Mutating a nanobody against molybdopterin synthase

The target is the molybdopterin synthase catalytic subunit: MIDNWLREIKENPQSKSAGMILIHNGIVRETSKDGKPVKGMKLSYDAKKLNEIIHDIKTKQGIVDVRVWINEGELKVGDDIMIVLVAGRLRTDVFPALQELVGKIKNEVVNEEEIF

The starting nanobody, numbered sequentially like the target, is: QVQLVESGGGLVQAGGSLRLSCTASGRTSSIFDMAWFRQAPGKEREFLATVYWDDGDTYYMDSVKGRFTISRDKGKNTVYLQMDSLKPEDTAVYYCTAGTRETISAGYWGQGTQVTVSS

Structure prediction before any mutation:
């Protein structure tokens, strides 16, 4: 998945202004944010809400491409939760865009139910 | 992959209308949505509208709501943008894009079609 996305972006003439690609790969930790042991996670998401957020991120200065995959279903420790890619002109464009996108995904798009 | 070809751009007087088309080919069975963006000289890209492929649901930005209409023809794998009451500030290159169920916003873009609205 990631290798295919990188190839597609680098081969696309519309992406030649990109100077960096940044990737967030969320994975299921063995402990919750509060340190409690975790066995797994049930994950679902709102695809239309995600799409609206992505379209907004694509309009930001210097952003060239945005790609998201969310591993909906029942997950085990070590499984991918999501892969979020932002390609853009400069680091100063891309870092804030990825931070905003991941934050919105976690707060507005996904439902993460940890299994203890 | 999905390939996108836009058409229908041109020169039009203020108050006039244009209809843009964008036809998808390739791996089209997984299309989730198709959308229109535009980019005026010296400005960032602007999202305009999207249509969801299965149910036909639509979403518009306030800047074009009431003047622009997005629609689709699933049989032709084509999305349309009907642009009415055009203003000089609508002058831009218009791009269509497609997302898939596997990769929301797959980053597939057309080459763009120029729309020029004269005063």
């Amino acid at each position: 998945m990631i290798d295919n996305w990188l190839r597609e972006i680098k081969e696309n003439p519309q992406s030649k202004s990109a100077g960096m690609i940044l990737i967030h790969n969320g994975i299921v930790r063995e402990t919750s944010k509060d340190g409690k042991p975790v066995k797994g996670m049930k994950l679902s998401y709102d695809a239309k809400k995600l799409n609206e957020i992505i379209h907004d991120i694509k309009t930001k200065q210097g952003i060239v491409d945005v790609r998201v995959w969310i591993n909906e279903g029942e997950l085990k420790v070590g499984d991918d939760i999501m892969i979020v890619l932002v390609a853009g002109r400069l680091r100063t464009d891309v870092f804030p865009a990825l931070q905003e996108l991941v934050g919105k995904i976690k707060n507005e798009v996904v439902n993460e139910e940890e299994i203890f | 992959q999905v390939q996108l070809v836009e058409s229908g751009g041109g020169l039009v007087q203020a108050g006039g209308s244009l209809r843009l088309s964008c036809t998808a080919s390739g791996r089209t069975s997984s299309i989730f949505d198709m959308a229109w963006f535009r980019q005026a000289p010296g400005k960032e890209r602007e999202f305009l509208a999207t249509v969801y492929w299965d149910d036909g649901d639509t979403y518009y930005m306030d800047s074009v709501k009431g003047r622009f209409t997005i629609s689709r023809d699933k049989g032709k794998n084509t999305v349309y943008l009907q642009m009415d009451s055009l203003k000089p500030e609508d002058t831009a290159v218009y791009y269509c894009t497609a997302g898939t169920r596997e990769t929301i916003s797959a980053g597939y873009w057309g080459q763009g079609t120029q729309v020029t609205v004269s005063s």

All structures and binding changes here come from computer predictions, and none is a laboratory measurement.

With the starting nanobody as the reference, what happens if we change Y to S at position 52 and D to N at position 57? In CDR2, Y52 lies against target K48 and N51 and hydrogen-bonds to N51, while D57 forms a salt bridge with K48.

Result: The pair is predicted to destabilize the complex greatly, and no reliable binding pose emerges. A ring and a negative charge vanish together, so either loss could be responsible.

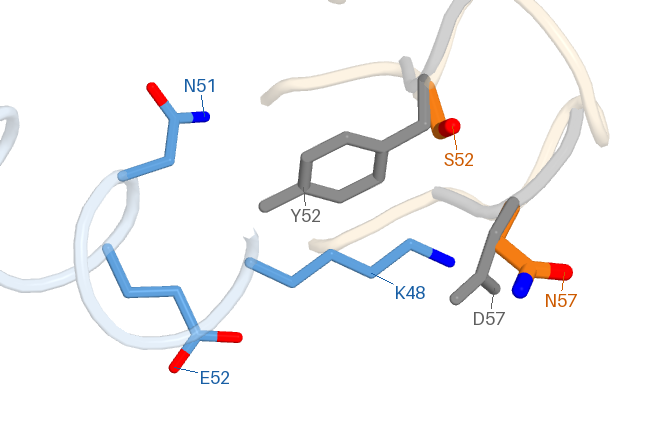
Y to S at 52 and D to N at 57, overlaid on the reference pose near target K48, N51 and E52, with old side chains gray, new ones orange and target residues blue. Only one of the repeated predictions is pictured each time, with dashes for its possible hydrogen bonds; a bond that most other predictions lack is treated as absent in the text.

What about Y to F at position 52 with A to W at position 106? Y52 uses both ring and hydroxyl on target N51, whereas A106, in CDR3, has no lasting contact.

Result: This is a far poorer predicted binder, with no dependable pose. The missing hydroxyl may matter, or tryptophan may not fit.

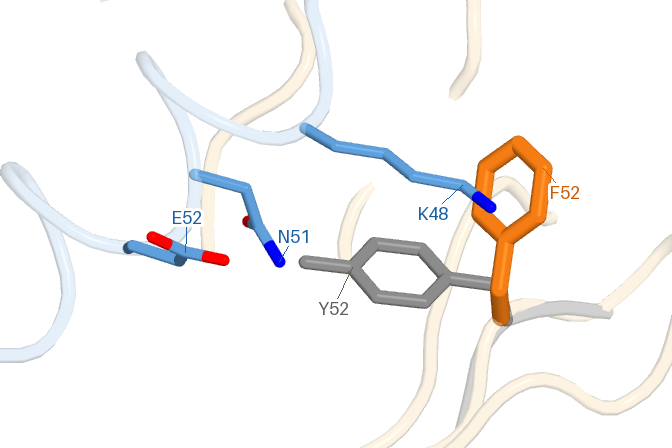
Y to F at 52, overlaid on the reference pose near target K48, N51 and E52.

How does the nanobody take A to N at position 35? This CDR1 alanine only grazes target H55.

Result: The mutation is predicted to destabilize the complex severely, leaving the pose uncertain. A light contact need not mean spare room, and the larger, polar asparagine probably crowds this spot.

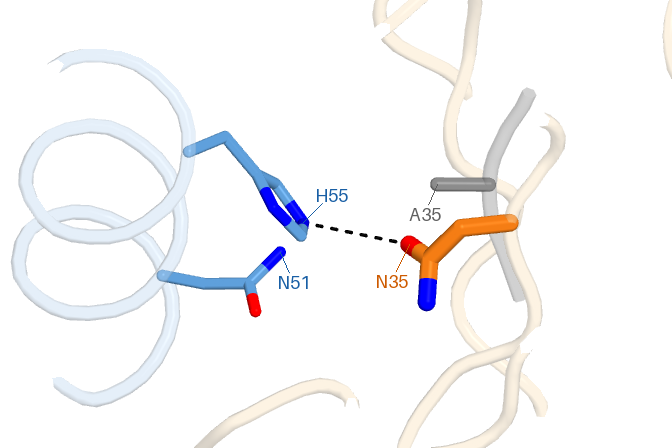
A to N at 35, with target N51 and H55.

In CDR3, what comes of R to K at position 101 and T to V at position 103? R101 brushes target Y45. T103 rests on target W5 and R67 and hydrogen-bonds to W5.

Result: Predicted binding is about unchanged, and the reference stays. K101 still brushes Y45, and V103 keeps both neighbours without the hydrogen bond. Valine is shaped much like threonine, which suggests that shape counts for more than the hydroxyl here.

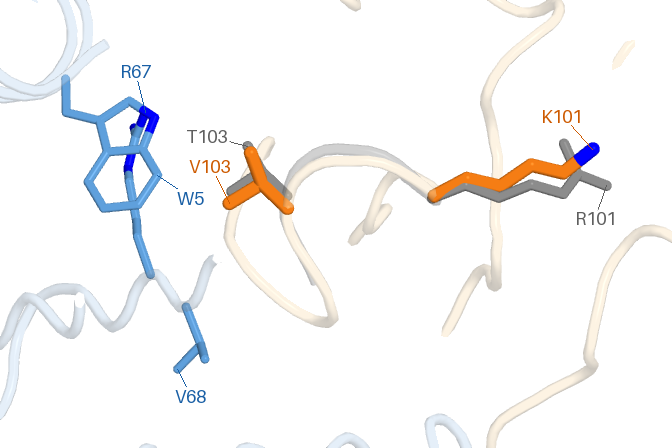
T to V at 103 and R to K at 101, with target W5, R67 and V68.

What does Y to I at position 108 do? This CDR3 tyrosine makes only glancing contact with target E8.

Result: The mutant is neither a better nor a poorer predicted binder, and is not kept. I108 has no persistent contact, so the ring apparently adds little.

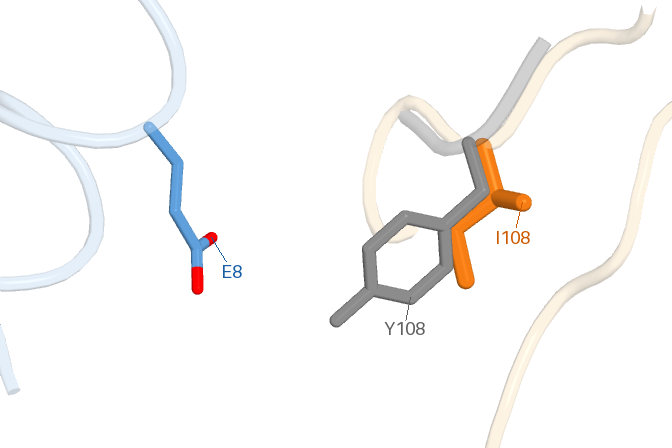
Y to I at 108, with target E8.

What if we make Y to S at position 52 alone? The tyrosine's contacts with target K48 and N51 are at stake, and D57 stays.

Result: This mutation suffices to give a far poorer predicted binder with no trustworthy pose. Serine has a hydroxyl too, but is presumably too short to reach N51 or cover the hydrocarbon stem of K48.

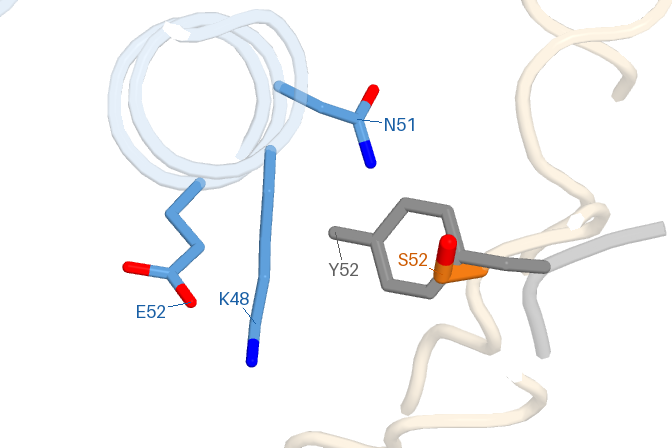
Y to S at 52, with target K48, N51 and E52.

And D to F at position 55? Like D57, this CDR2 aspartate forms a salt bridge with target K48.

Result: The complex is predicted to be strongly destabilized, and the nanobody finds no convincing pose. Phenylalanine cannot pair with the lysine's charge, and its bulk may add to the cost.

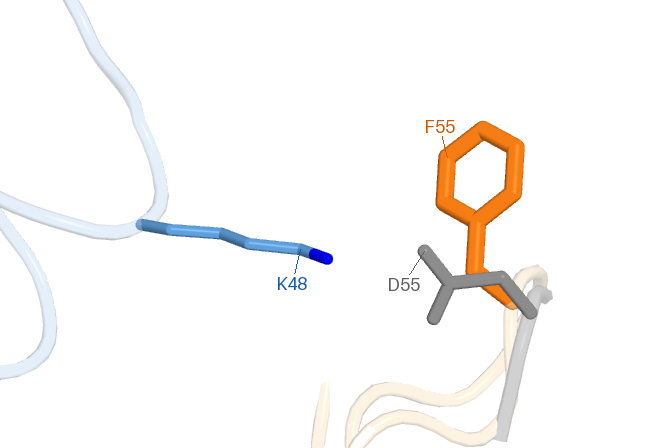
D to F at 55, overlaid on the reference pose near target K48.

How does Y to F at position 52 fare alongside A to P at position 106? Again, Y52 hydrogen-bonds to target N51 and A106 has no regular partner.

Result: The mutant is a poorer predicted binder. F52 still lies against K48 and N51 but loses the hydrogen bond, and P106 meets target H55 and K58. Despite some gains elsewhere, nanobody I104 loses its backbone hydrogen bond with target V68, and nanobody W109 leaves K58. Proline may distort CDR3, though the missing hydroxyl could share the blame.

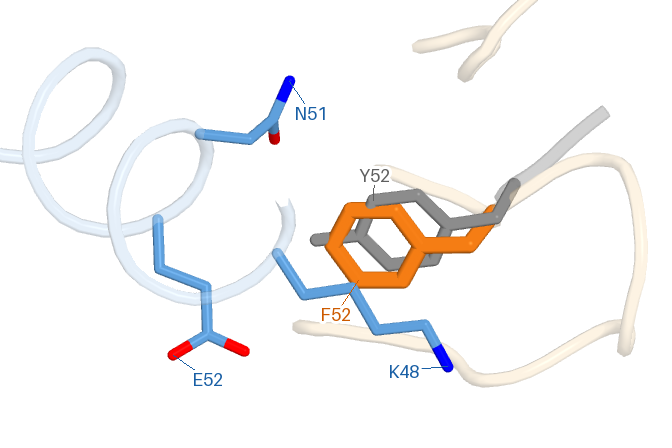
Y to F at 52, with target K48, N51 and E52.

What follows from Y to Q at position 108, where the tyrosine just skims target E8?

Result: The mutation is predicted to stabilize the complex, and this mutant becomes the reference. Q108 only grazes target N12, so the contacts do not explain the gain.

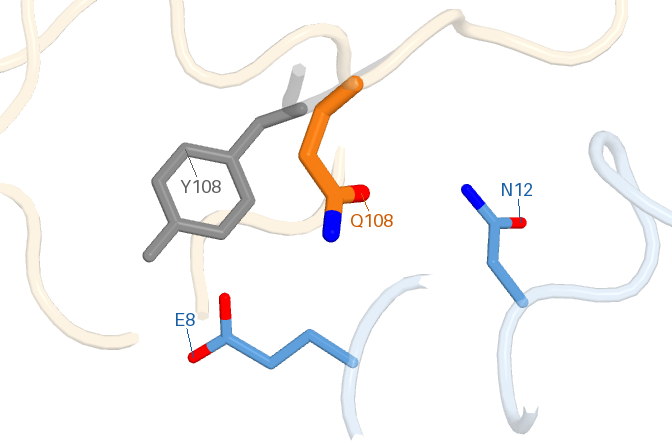
Y to Q at 108, with target E8 and N12.

What is the effect of I to V at position 104? This CDR3 isoleucine nestles against target L50, N51 and I54, and its backbone hydrogen-bonds to that of target V68.

Result: Predicted binding holds about level, and I104 stays. Valine no longer reaches L50 but keeps the rest, which seems to be enough for a similar hydrophobic side chain.

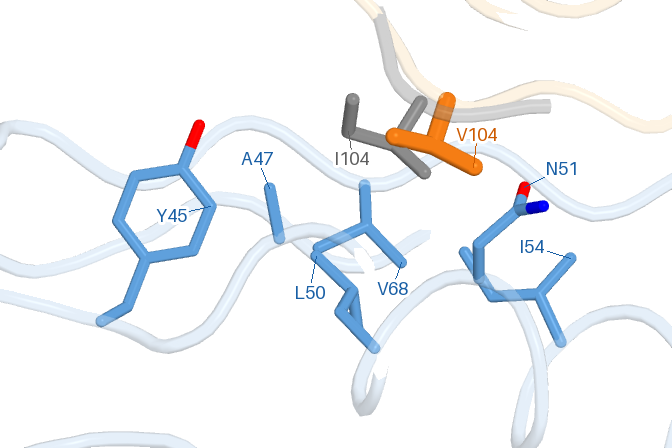
I to V at 104, with target Y45, A47, L50, N51, I54 and V68.

What about Y to D at position 52, where the ring lies on target K48 and N51?

Result: We get a much poorer predicted binder with no settled pose. An acid beside a lysine sounds attractive, but aspartate, like serine, probably cannot fill the ring's space. It also brings negative charge close to target E52.

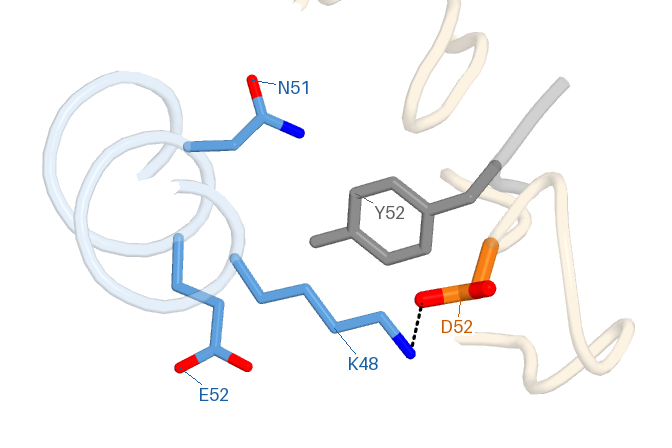
Y to D at 52, with target K48, N51 and E52.

Where do T to H at position 50 and T to I at position 103 lead? T50, in CDR2, lightly touches target N51 and H55, while T103 leans on target W5 and R67 and hydrogen-bonds to W5.

Result: Together they are predicted to destabilize the complex heavily. H50 hydrogen-bonds to N51 and H55, and I103 keeps W5 but loses R67. Nanobody Y52 trades its bond to N51 for bonds to target E52 and the K48 backbone. The larger residues may force a worse fit despite the new bonds, but their effects cannot be separated.

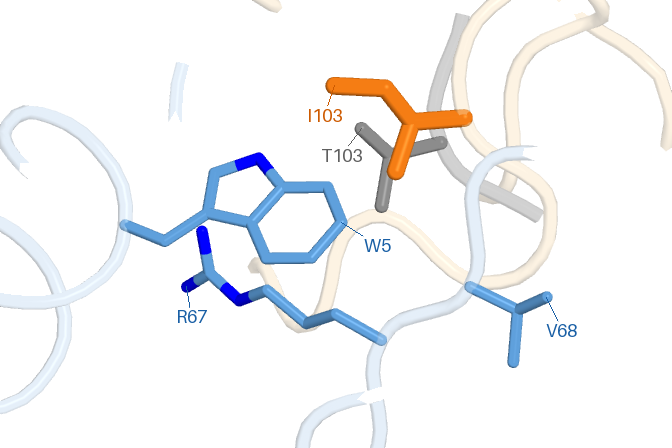
T to I at 103, with target W5, R67 and V68.

What happens with T to V at position 103 and S to G at position 105? T103 touches target W5 and R67, and S105 sits against target I54.

Result: This is a better predicted binder, and both mutations enter the reference. V103 rests on W5, and the G105 backbone hydrogen-bonds to target K58, which nanobody F37 and W109 no longer touch. Nanobody A35 settles on target H55, and Y52 gains bonds to target E52 and the K48 backbone. Glycine's flexibility may let the loop reseat, though this pair alone cannot assign the credit.

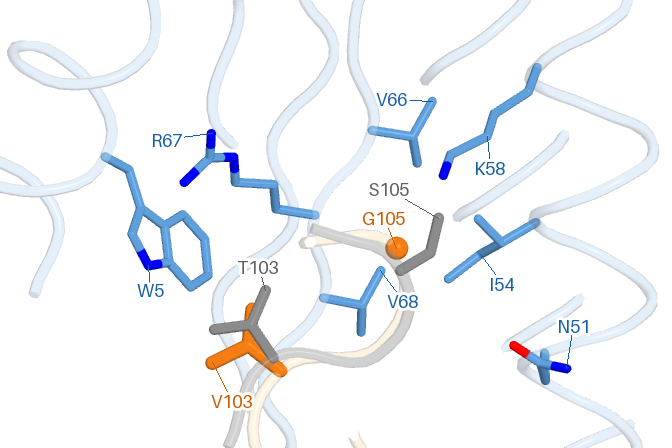
S to G at 105 and T to V at 103, with target W5, N51, I54, K58, V66, R67 and V68.

How about A to L at position 106? In the current reference, this alanine lies against target R67.

Result: Leucine is predicted to destabilize the complex. It still touches R67, and nanobody R101 gains a backbone hydrogen bond to target Y45, but A35 loses target H55 and Y52 loses its bond to target E52. The extra bulk may nudge the nanobody out of place.

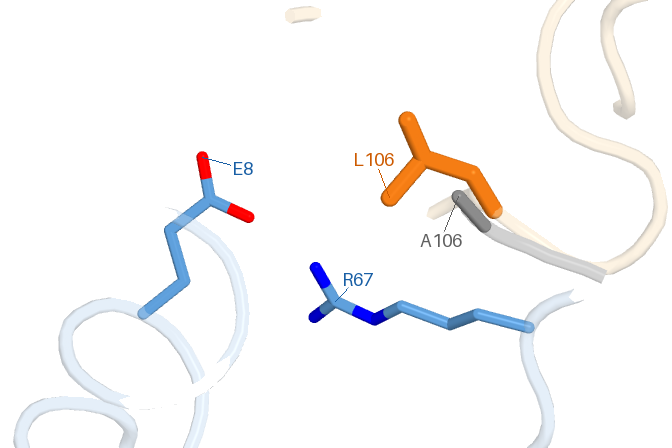
A to L at 106, with target E8 and R67.

What does D to W at position 57 bring? The aspartate is salt-bridged to target K48.

Result: The mutant is a far poorer predicted binder, and its pose is unresolved. As at position 55, an aromatic ring replaces an acid, so lost charge pairing is a likely cause, perhaps with crowding.

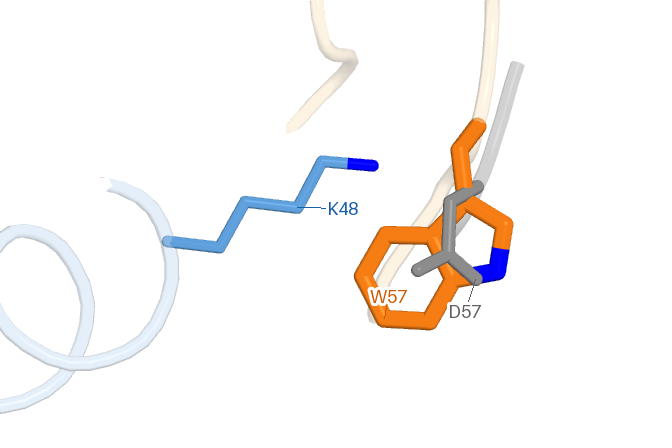
D to W at 57, with target K48.

What if we combine F to L at position 32 with Y to W at position 59? F32, in CDR1, covers target A47, K48 and N51, and Y59, in CDR2, touches target E52.

Result: A large destabilization of the complex is predicted. L32 retains only N51, while W59 stays on E52. Nanobody A35 also loses target H55, and Y52 no longer presses on N51. Leucine's smaller footprint is a plausible cause, but tryptophan may contribute.

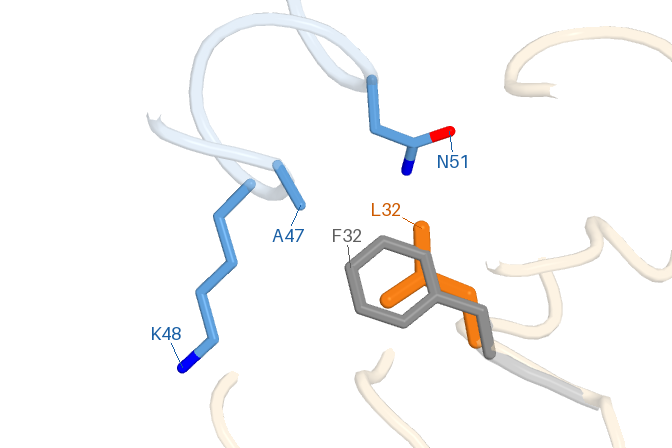
F to L at 32, with target A47, K48 and N51.

What happens on changing G to S at position 105, restoring the original residue while keeping V103? The glycine backbone hydrogen-bonds to target K58.

Result: The reversal gives a poorer predicted binder. S105 bonds to the backbone of target V66 instead, and nanobody W109 returns to K58, but A35 loses target H55, Y52 its bond to target E52, and I104 its contact with target A47. This isolates glycine as helpful, probably through the loop shape it permits.

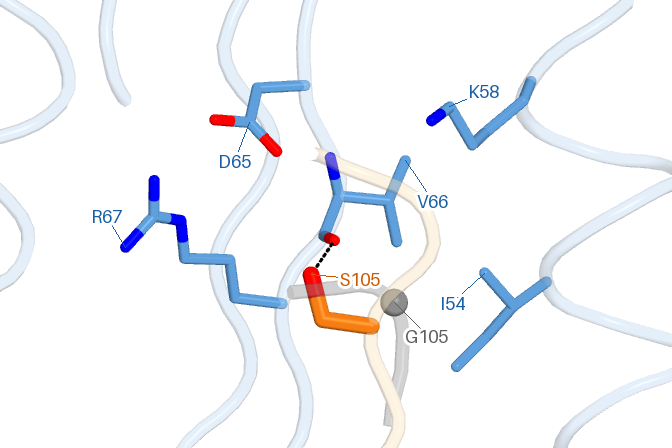
G to S at 105, with target I54, K58, D65, V66 and R67.

And G to D at position 107, a CDR3 residue with no sustained target contact?

Result: Aspartate is predicted to stabilize the complex, and the mutant becomes the reference. D107 forms a salt bridge with target K58, the likely source of the gain. In the framework, F37 moves from target T59 to K58, E44 bonds to the backbone of target G62, and the F47 backbone bonds to T59. Nanobody A35 loses target H55, so that contact seems dispensable.

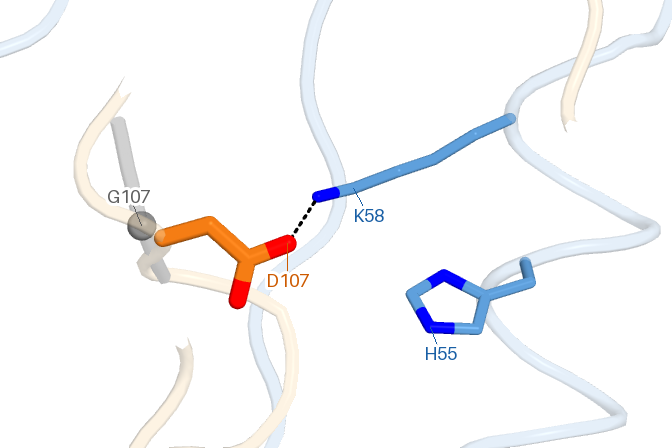
G to D at 107, with target H55 and K58.

This mutant is the best overall, carrying T to V at position 103, S to G at 105, G to D at 107 and Y to Q at 108. It is a far better predicted binder than the start, with a confidently modelled interface.

Its sequence is: QVQLVESGGGLVQAGGSLRLSCTASGRTSSIFDMAWFRQAPGKEREFLATVYWDDGDTYYMDSVKGRFTISRDKGKNTVYLQMDSLKPEDTAVYYCTAGTREVIGADQWGQGTQVTVSS

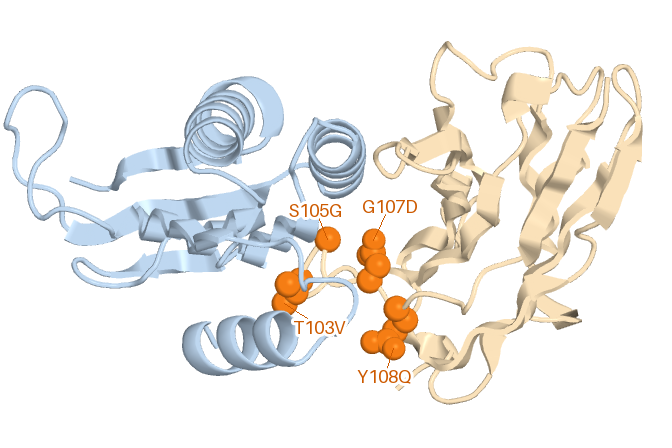
The final complex, with the target pale blue, the nanobody pale orange and side chains that differ from the start as orange spheres.

So what does this target want? The predictions favor a binder that covers the target helix from A47 to T59 and meets its lysines with acids: nanobody D55 and D57 for K48, and D107 for K58. They favor tyrosine at nanobody position 52, against target K48, N51 and E52, and probably phenylalanine at 32, although that was never changed alone. Nanobody D33, which bonds to target N51 and H55, and the framework's F37 and F47, which rest on H55, also carry the modelled interface but were not tested.

In CDR3, the predictions favor valine or threonine at 103 against target W5, and isoleucine or valine at 104 near target I54, with its backbone paired to target V68. Glycine suits 105, alanine suits 106, and glutamine helps at 108 for reasons that remain unclear. They argue against replacing the ring at 52 with a short side chain, swapping the CDR2 acids for aromatics, or enlarging the alanines at 35 and 106, and they give no grounds for trusting a mutation simply because it adds hydrogen bonds.